# A minibinder for the sporulation protein YqfC

A tyrosine on a β-strand is the landmark of this site on YqfC, a sporulation protein from a Clostridia bacterium. Around it lie isoleucines, small polar residues, a few charges and backbone groups available for hydrogen bonding.

The target sequence is: MPRISRFLELPPEIIYNLPKMTLIGNLQIKIENHRGLIEYTTGKVRVAVNQGEVEILGKNLIICSISREGLCLEGEIDGFKYLG

The starting minibinder, 80 residues long, is: MKKFIKRIIQTFDTEKEAYEAVDKLKKEYGLENAKLIKEKKLKSNATLYEYESKDGKTEAFFLVAYEDGKYNVFMFLYED

Predicted complex (target, then binder):
């Protein structure tokens, strides 16, 4: 193995193709490496990802930011499903 | 890489008012001649628009979302 860290880390090509989701409690979720917004309501947000989608359920969901690189939601997050 | 500057959210009773607000916001933030980069109708009653200013230094996203009798207009502004 040229580097021990590669054994302990995901390969770059896998990480490049996966969404990165970050939660701050049940108040905020940030999604990076998404493939676009599919659906937005205050109770349900659907986001395309590599080979599937993420569905976020909650109450009073508001988009705090959208860019090509990421999406951030705030509100009361009840849960999410990674559907692939 | 553009930096996030501002989010604006406005709520209206009619679609006409919502799109008039988009036009007003575009004028206010120097986007009246901006290039429409992308328009995507979502699976909900919402449409996402991406604009880039003529000089390429400003990027804006507008989301016009209808829910429960109201149109919510979001603007997300990014600048170099």
């Amino acid at each position: 193995m040229p580097r021990i860290s590669r054994f302990l880390e995901l390969p770059p090509e896998i990480i490049y193709n996966l969404p990165k989701m970050t939660l701050i409690g049940n108040l905020q979720i940030k999604i990076e490496n998404h493939r676009g917004l599919i659906e937005y309501t205050t109770g349900k947000v659907r986001v395309a990802v590599n080979q599937g989608e993420v569905e976020i359920l909650g109450k009073n969901l508001i988009i705090c930011s959208i860019s090509r690189e990421g999406l951030c939601l705030e509100g009361e997050i009840d849960g999410f499903k990674y559907l692939g | 890489m553009k930096k996030f500057i501002k989010r604006i959210i406005q709520t209206f009773d009619t679609e006409k008012e919502a799109y008039e607000a988009v036009d007003k916001l575009k004028k206010e933030y120097g986007l009246e001649n901006a290039k429409l980069i992308k328009e995507k109708k979502l699976k909900s009653n919402a449409t996402l628009y991406e604009y880039e200013s003529k000089d390429g230094k400003t990027e804006a996203f507008f989301l016009v979302a209808y829910e429960d009798g109201k149109y919510n207009v979001f603007m997300f502004l990014y600048e170099d």

Every structure and binding outcome described here is a computational prediction, not a measurement.

At the start, binder L63, A65 and F74 rest against that tyrosine, target Y40. The binder's second strand runs beside target L37 and I38, while binder R7, F61, F76 and Y78 cover the target stretch from I63 to S67. Each mutant, chosen by a script, is compared with the parent, meaning the best design so far.

## K40R+L42R+Y78H

Honestly, the K40R+L42R+Y78H mutant looks like a large step backward in predicted binding. Binder R40 loses the lysine's hydrogen bond to the target L37 backbone, and R42 brings a positive charge near target R46. Neighboring binder K43 loses its backbone pairing with target I38, although H78 keeps the bond to target I66. Repulsion may loosen the second strand, but no mutation is isolated.

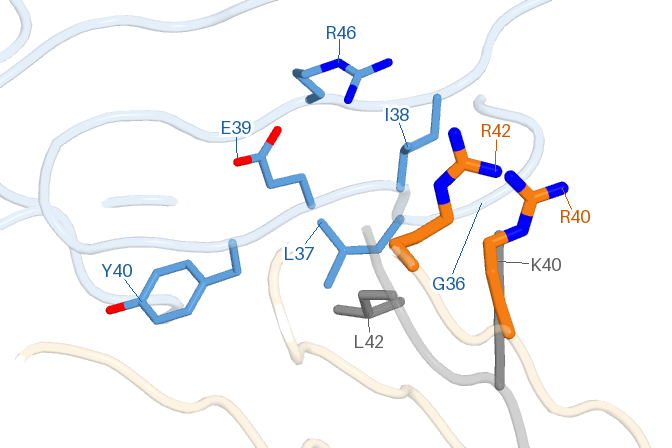
Binder L42R and K40R are shown near target L37, I38 and R46, with old side chains gray, new ones orange and target residues blue. In every panel, a dashed line is a polar contact in that particular model; the text goes by what most predictions agree on, which may be fewer bonds.

## K40Y+S44A+E59Q+L63W

It seems that K40Y+S44A+E59Q+L63W, when placed in the parent, is highly unfavorable to modelled binding. No reliable complex emerges. In the parent, K40 and S44 hydrogen-bond to the target backbone, E59 pairs with target R68, and L63 lies against target Y40. Lost polar contacts or the tryptophan's bulk could be responsible.

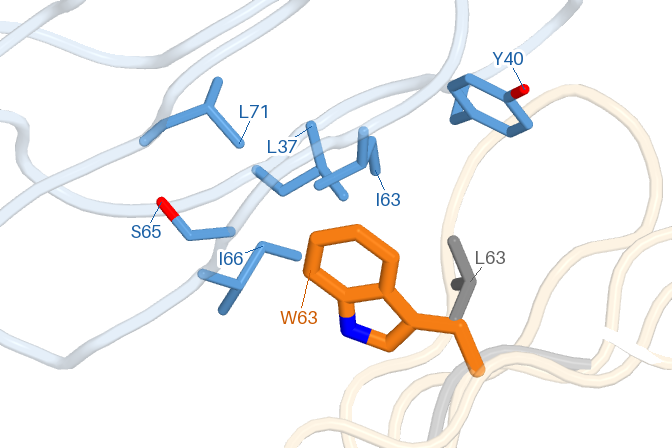
Binder L63W is overlaid on the parent complex near target L37, Y40 and I66.

## R7Y

The mutant is R7Y; predicted target binding is sharply diminished. On the binder's first strand, R7 hydrogen-bonds to the target I63 backbone, lies along target C64 and forms a salt bridge with target E74. With tyrosine the binder has no dependable placement, probably because a neutral ring cannot reproduce arginine's charge and hydrogen bonding.

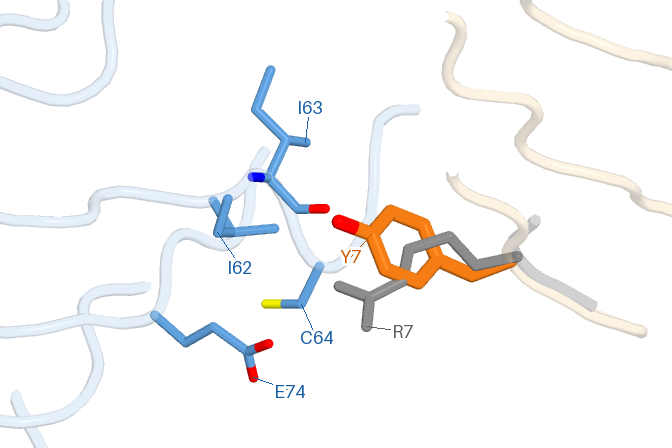
Binder R7Y is overlaid on the parent complex beside target I63, C64 and E74.

## K26L

Honestly, the K26L mutant looks like a major setback in the prediction. Binder K26 sits on the helix and makes no lasting contact with the target, yet the mutant cannot be placed with confidence. The contacts do not explain this result.

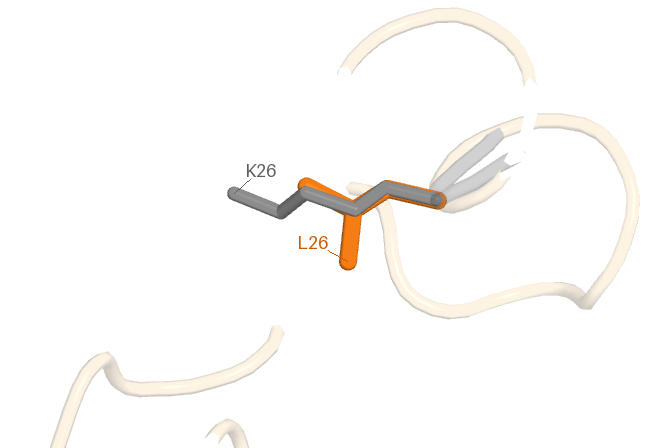
Binder K26L is overlaid on the parent complex, with no target residue close enough to draw.

## F4L+L48K+F61Y

It seems that F4L+L48K+F61Y is inconsequential for predicted binding, so the parent stays. Binder positions 4 and 48 only graze the target before and after. On the fourth strand, Y61 keeps the phenylalanine's contact with target S67 but loses that with target I66. Opposing effects could be hidden within the combination.

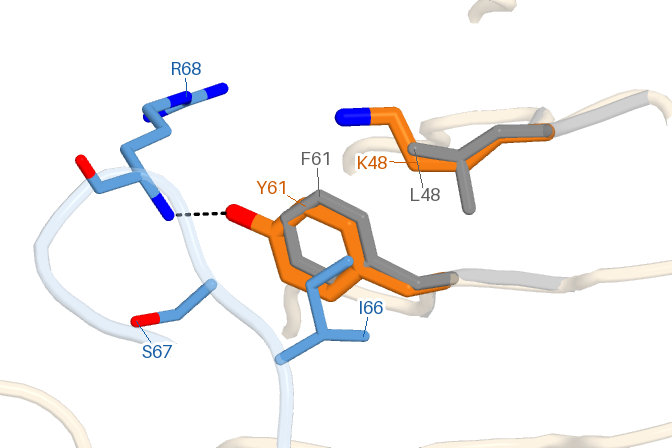
Binder F61Y and L48K are shown with target I66, S67 and R68.

## F74A

The mutant is F74A; computed target binding is preserved. Removing this ring from the binder's fifth strand ends its contact with target Y40, while binder K43 gains one with target E39. The ring appears dispensable, perhaps because binder L63 and A65 still cover the tyrosine.

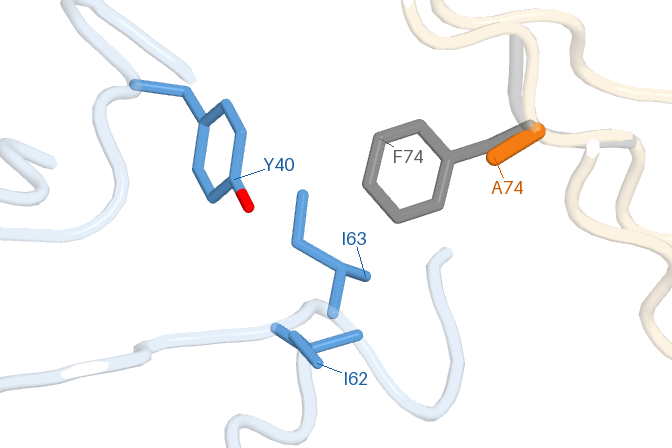
Binder F74A is shown with target Y40, I62 and I63.

## F74L

Honestly, the F74L mutant looks like a wash in the model. The leucine meets target I62 instead of Y40, and binder I9 also settles against I62. One nonpolar contact apparently substitutes for another, and the parent keeps F74.

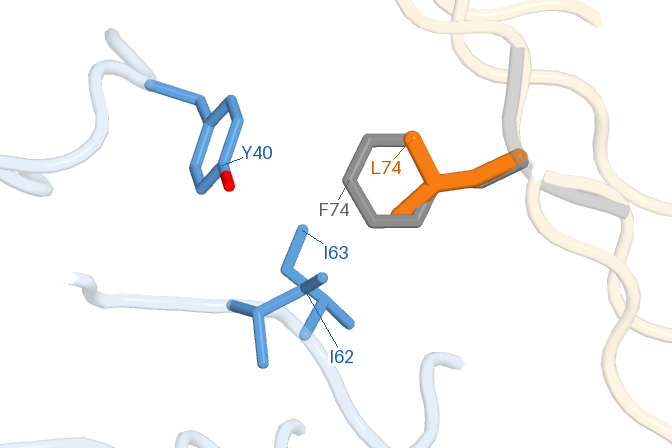
Binder F74L appears beside target Y40, I62 and I63.

## Q10E+K43E+K54E

It seems that Q10E+K43E+K54E, when placed in the parent, is favorable to predicted binding, and all three mutations are carried forward. On the second strand, binder E43 retains the backbone pairing and packing with target I38 and adds a salt bridge to target R46. This charge reversal is the most visible explanation. Binder positions 10 and 54 make no persistent target contact, but their added negative charge may also contribute.

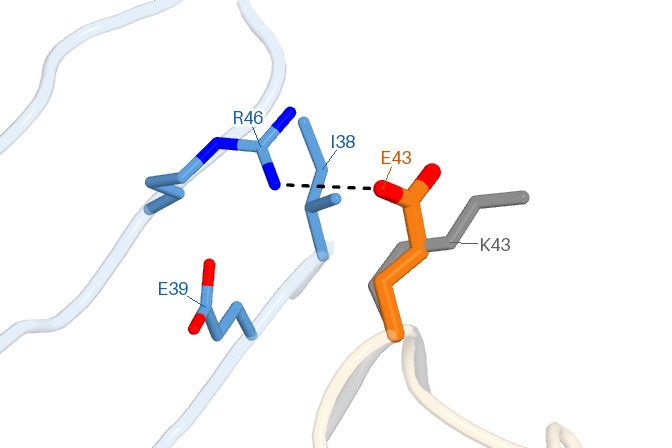
Binder K43E is shown with target I38, E39 and R46.

## S44N

The mutant is S44N; modelled target binding is greatly diminished. In the loop after the binder's second strand, S44 fits against target E39 and hydrogen-bonds to the target Y40 backbone. Asparagine leaves the complex uncertain, suggesting that the loop has little room for a larger side chain, even a polar one.

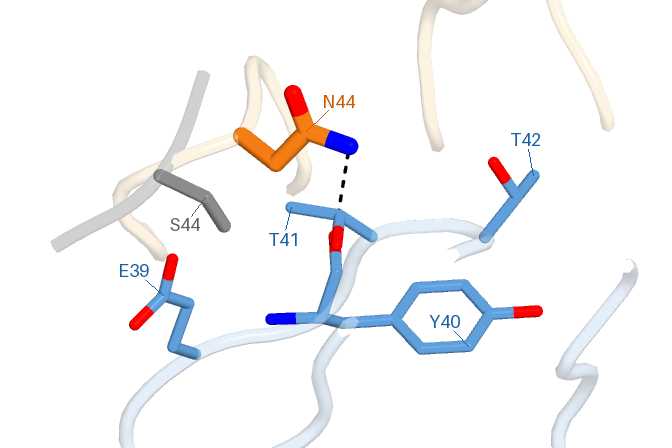
Binder S44N is shown with target E39, Y40, T41 and T42.

## E67Q

Honestly, the E67Q mutant looks like a long step backward for computed binding. Binder E67, on the fourth strand, rests against target T41 and T42 and hydrogen-bonds to both the backbone and side chain of T42. Glutamine yields no trustworthy complex. Since the two residues are similar in size, the charged carboxylate, a stronger hydrogen-bond acceptor, is probably what matters.

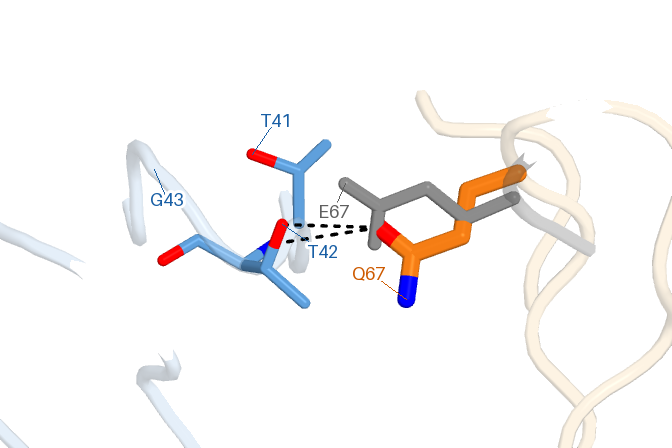
Binder E67Q is shown with target T41, T42 and G43.

## L42V+E43Y+F61L

It seems that L42V+E43Y+F61L is very unfavorable to predicted binding. The model finds no convincing arrangement of the two proteins. The mutations shorten the side chain lying on target L37, I38 and E39, remove the acid paired with target R46, and take away the ring over target I66 and S67. Any of these could contribute.

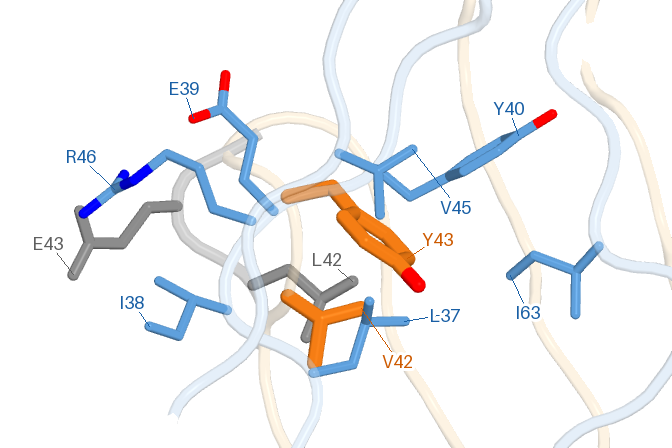
Binder E43Y and L42V are overlaid on the parent complex near target L37, I38 and R46.

## I9F+F61W+F74W

The mutant is I9F+F61W+F74W; expected target binding is diminished. Binder F9 loses a glancing contact with target I62, while W61 still covers target I66 and S67. Binder W74 keeps target Y40, reaches I62 and hydrogen-bonds to the I63 backbone. These contacts do not readily explain the decline, and a busier interface need not be a better one.

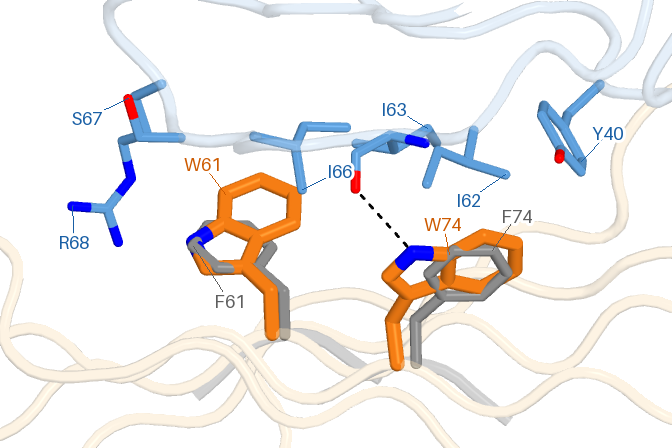
Binder F74W and F61W are shown with target Y40, I62, I63, I66 and S67.

## F61Y

Honestly, the F61Y mutant looks like an improvement in predicted binding, and it becomes the parent. The ring stays on target I66 and S67, and the residue gains a hydrogen bond to the target R68 backbone, presumably through its new hydroxyl. That bond is absent in the earlier F4L+L48K+F61Y mutant, so the benefit appears to depend on the surrounding sequence.

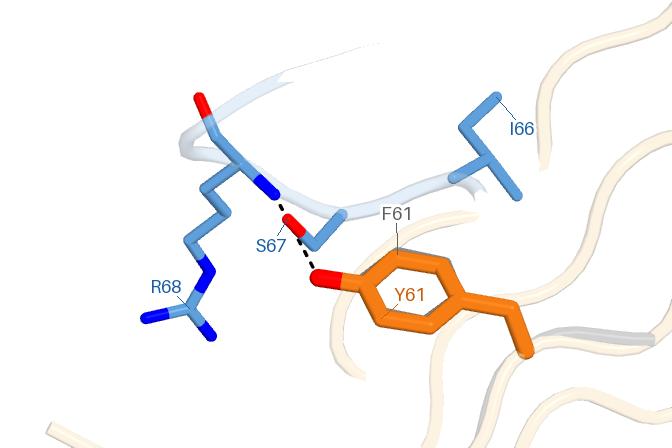
Binder F61Y is shown with target I66, S67 and R68.

## E20D+S44G+Y78W

It seems that E20D+S44G+Y78W, when placed in the parent, is strongly unfavorable to computed binding. Binder E20 lies on the helix without a stable target contact, S44 bonds to the target Y40 backbone, and Y78 bonds to the target I66 backbone. The mutant has no well-defined complex, so the loss cannot be traced to one position.

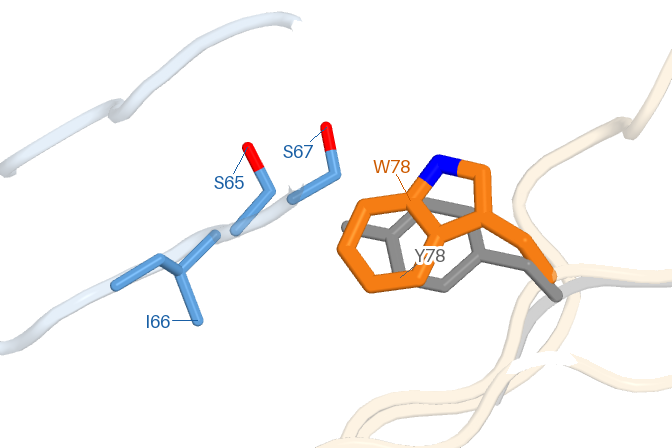
Binder Y78W is overlaid on the parent complex beside target S65, I66 and S67.

## K38E+S44G+Y66H+Y78W

The mutant is K38E+S44G+Y66H+Y78W; predicted target binding is enhanced, and all four mutations pass into the parent. On the fifth strand, W78 keeps the hydrogen bond to the target I66 backbone and spreads over target I66 as well as S67. Binder G44 gives up the serine's hydrogen bond and only brushes the target, while binder E43 shifts its packing from target I38 to the like-charged E39. Binder F4 now rests on target S65, and binder E38 and H66 make no lasting contact.

The broader indole is a plausible contributor. However, S44G and Y78W also occur in the preceding, much poorer mutant, so their companions evidently matter in a way the contacts do not reveal.

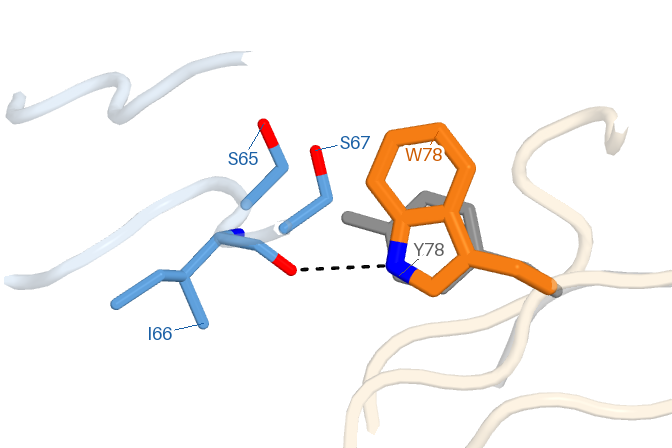
Binder Y78W is shown with target S65, I66 and S67.

## K26L in the current parent

Honestly, the K26L mutant now looks like a wash in the prediction, and it is not retained. Neither lysine nor leucine engages the target from this helix position. Its severe effect on the starting design may therefore reflect that particular sequence, or a fragile prediction.

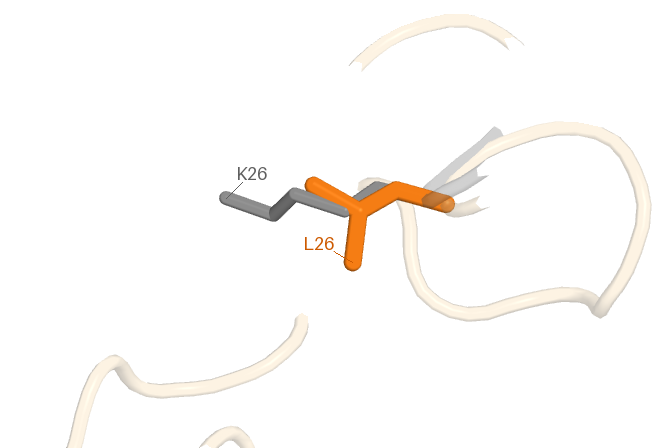
Binder K26L is shown with no target residue near enough to draw.

## K40R+E59K+F74S

It seems that K40R+E59K+F74S makes little difference to modelled binding, and the parent stands. Here binder R40 preserves the hydrogen bond to the target L37 backbone. Binder K59 loses the salt bridge to target R68, and S74 loses the packing on target Y40 and I62. Meanwhile binder E38 pairs with R68 and binder A46 meets Y40, which may compensate.

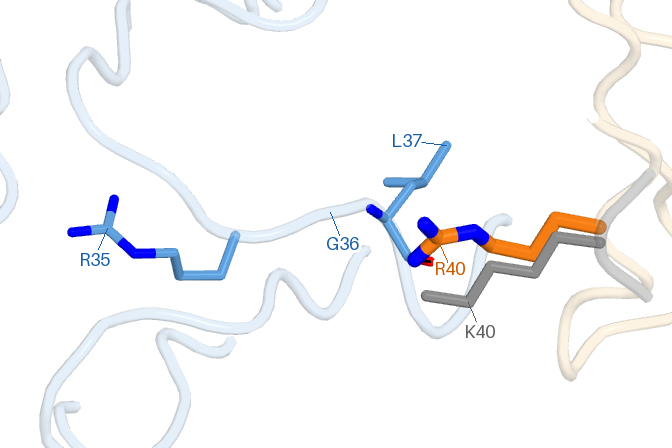
Binder K40R is shown with target R35, G36 and L37.

## F4Y+R7K+A65V

The mutant is F4Y+R7K+A65V; computed target binding is greatly diminished. Binder K7 still touches target C64 but loses the bond to the target I63 backbone and the salt bridge to target E74. Binder Y4 leaves target S65, while V65 remains on target Y40. Although R7K is not isolated, this result and R7Y together suggest that the position needs the branched guanidinium group, beyond a simple positive charge.

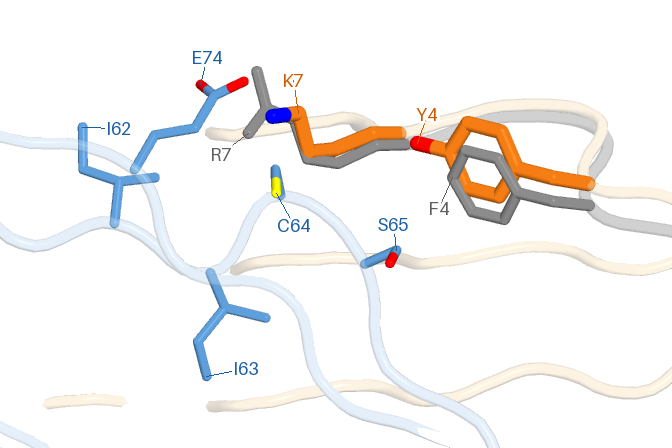
Binder R7K and F4Y are shown with target I63, C64, S65 and E74.

## L42E+E50M+E59K

Honestly, the L42E+E50M+E59K mutant looks like a large step backward for predicted binding. No credible complex is obtained. L42E puts a charge where leucine lies against the nonpolar target L37 and I38, and the other mutations remove both acids paired with target R68. Since E59K is tolerated in another combination, suspicion falls on L42E or on losing binder E50 as well.

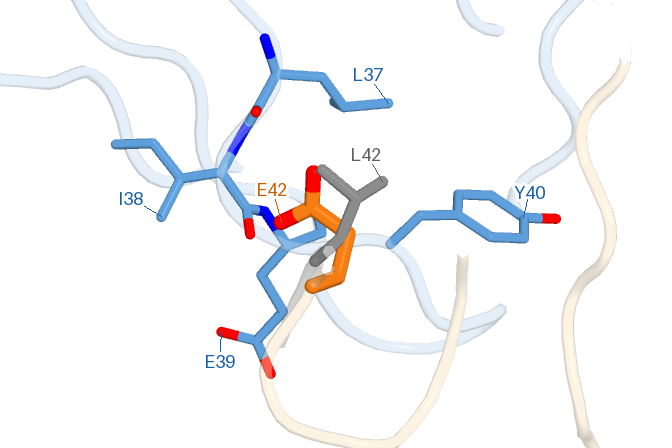
Binder L42E is overlaid on the parent complex near target L37, I38 and E39.

## The resulting design

The best design is the one produced by K38E+S44G+Y66H+Y78W, which also inherits Q10E+K43E+K54E and F61Y. It has a confidently modelled interface and is predicted to bind far better than the starting design.

Its sequence is: MKKFIKRIIETFDTEKEAYEAVDKLKKEYGLENAKLIEEKKLEGNATLYEYESEDGKTEAYFLVAHEDGKYNVFMFLWED

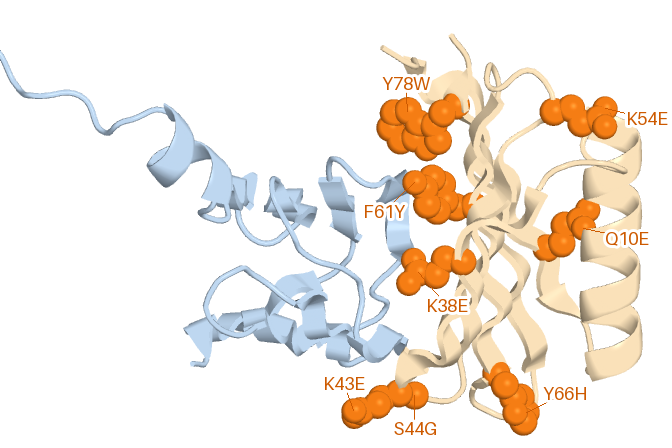
The whole final complex is shown with the target pale blue, the binder pale orange and side chains that differ from the start as orange spheres.

## What YqfC wants from a binder

The predictions favor a binder sheet that combines nonpolar packing with hydrogen bonds to the target backbone. The clearest polar preferences are arginine at binder position 7, facing target I63 and E74, and glutamate at position 67, facing target T42. Even the close substitute E67Q fares badly, as does the combination containing R7K.

Along target I63 to R68, the favored binder side chains are aromatic. F76, which is never varied, supplies packing, while Y61 and W78 both pack and bond to the backbone. Of these, only Y61 has a benefit shown in isolation. Binder L63 and A65 cover target Y40, and nearby binder position 74 tolerates smaller residues.

Beside target L37 to Y40, the models favor lysine or arginine at binder position 40, leucine at 42 and a small residue at 44, either serine or, in a suitable background, glycine. Acids suit the target's arginines, with binder E43 facing R46 and binder E50 and E59 facing R68, although E59 appears replaceable when another acid steps in.

The predictions argue against enlarging binder position 44 and, on the evidence of combined mutations, against charging position 42, stripping the acids around target R68 or adding several bulky rings at once. Because the same mutation can fare differently in different backgrounds, each preference deserves a fresh check in a new parent.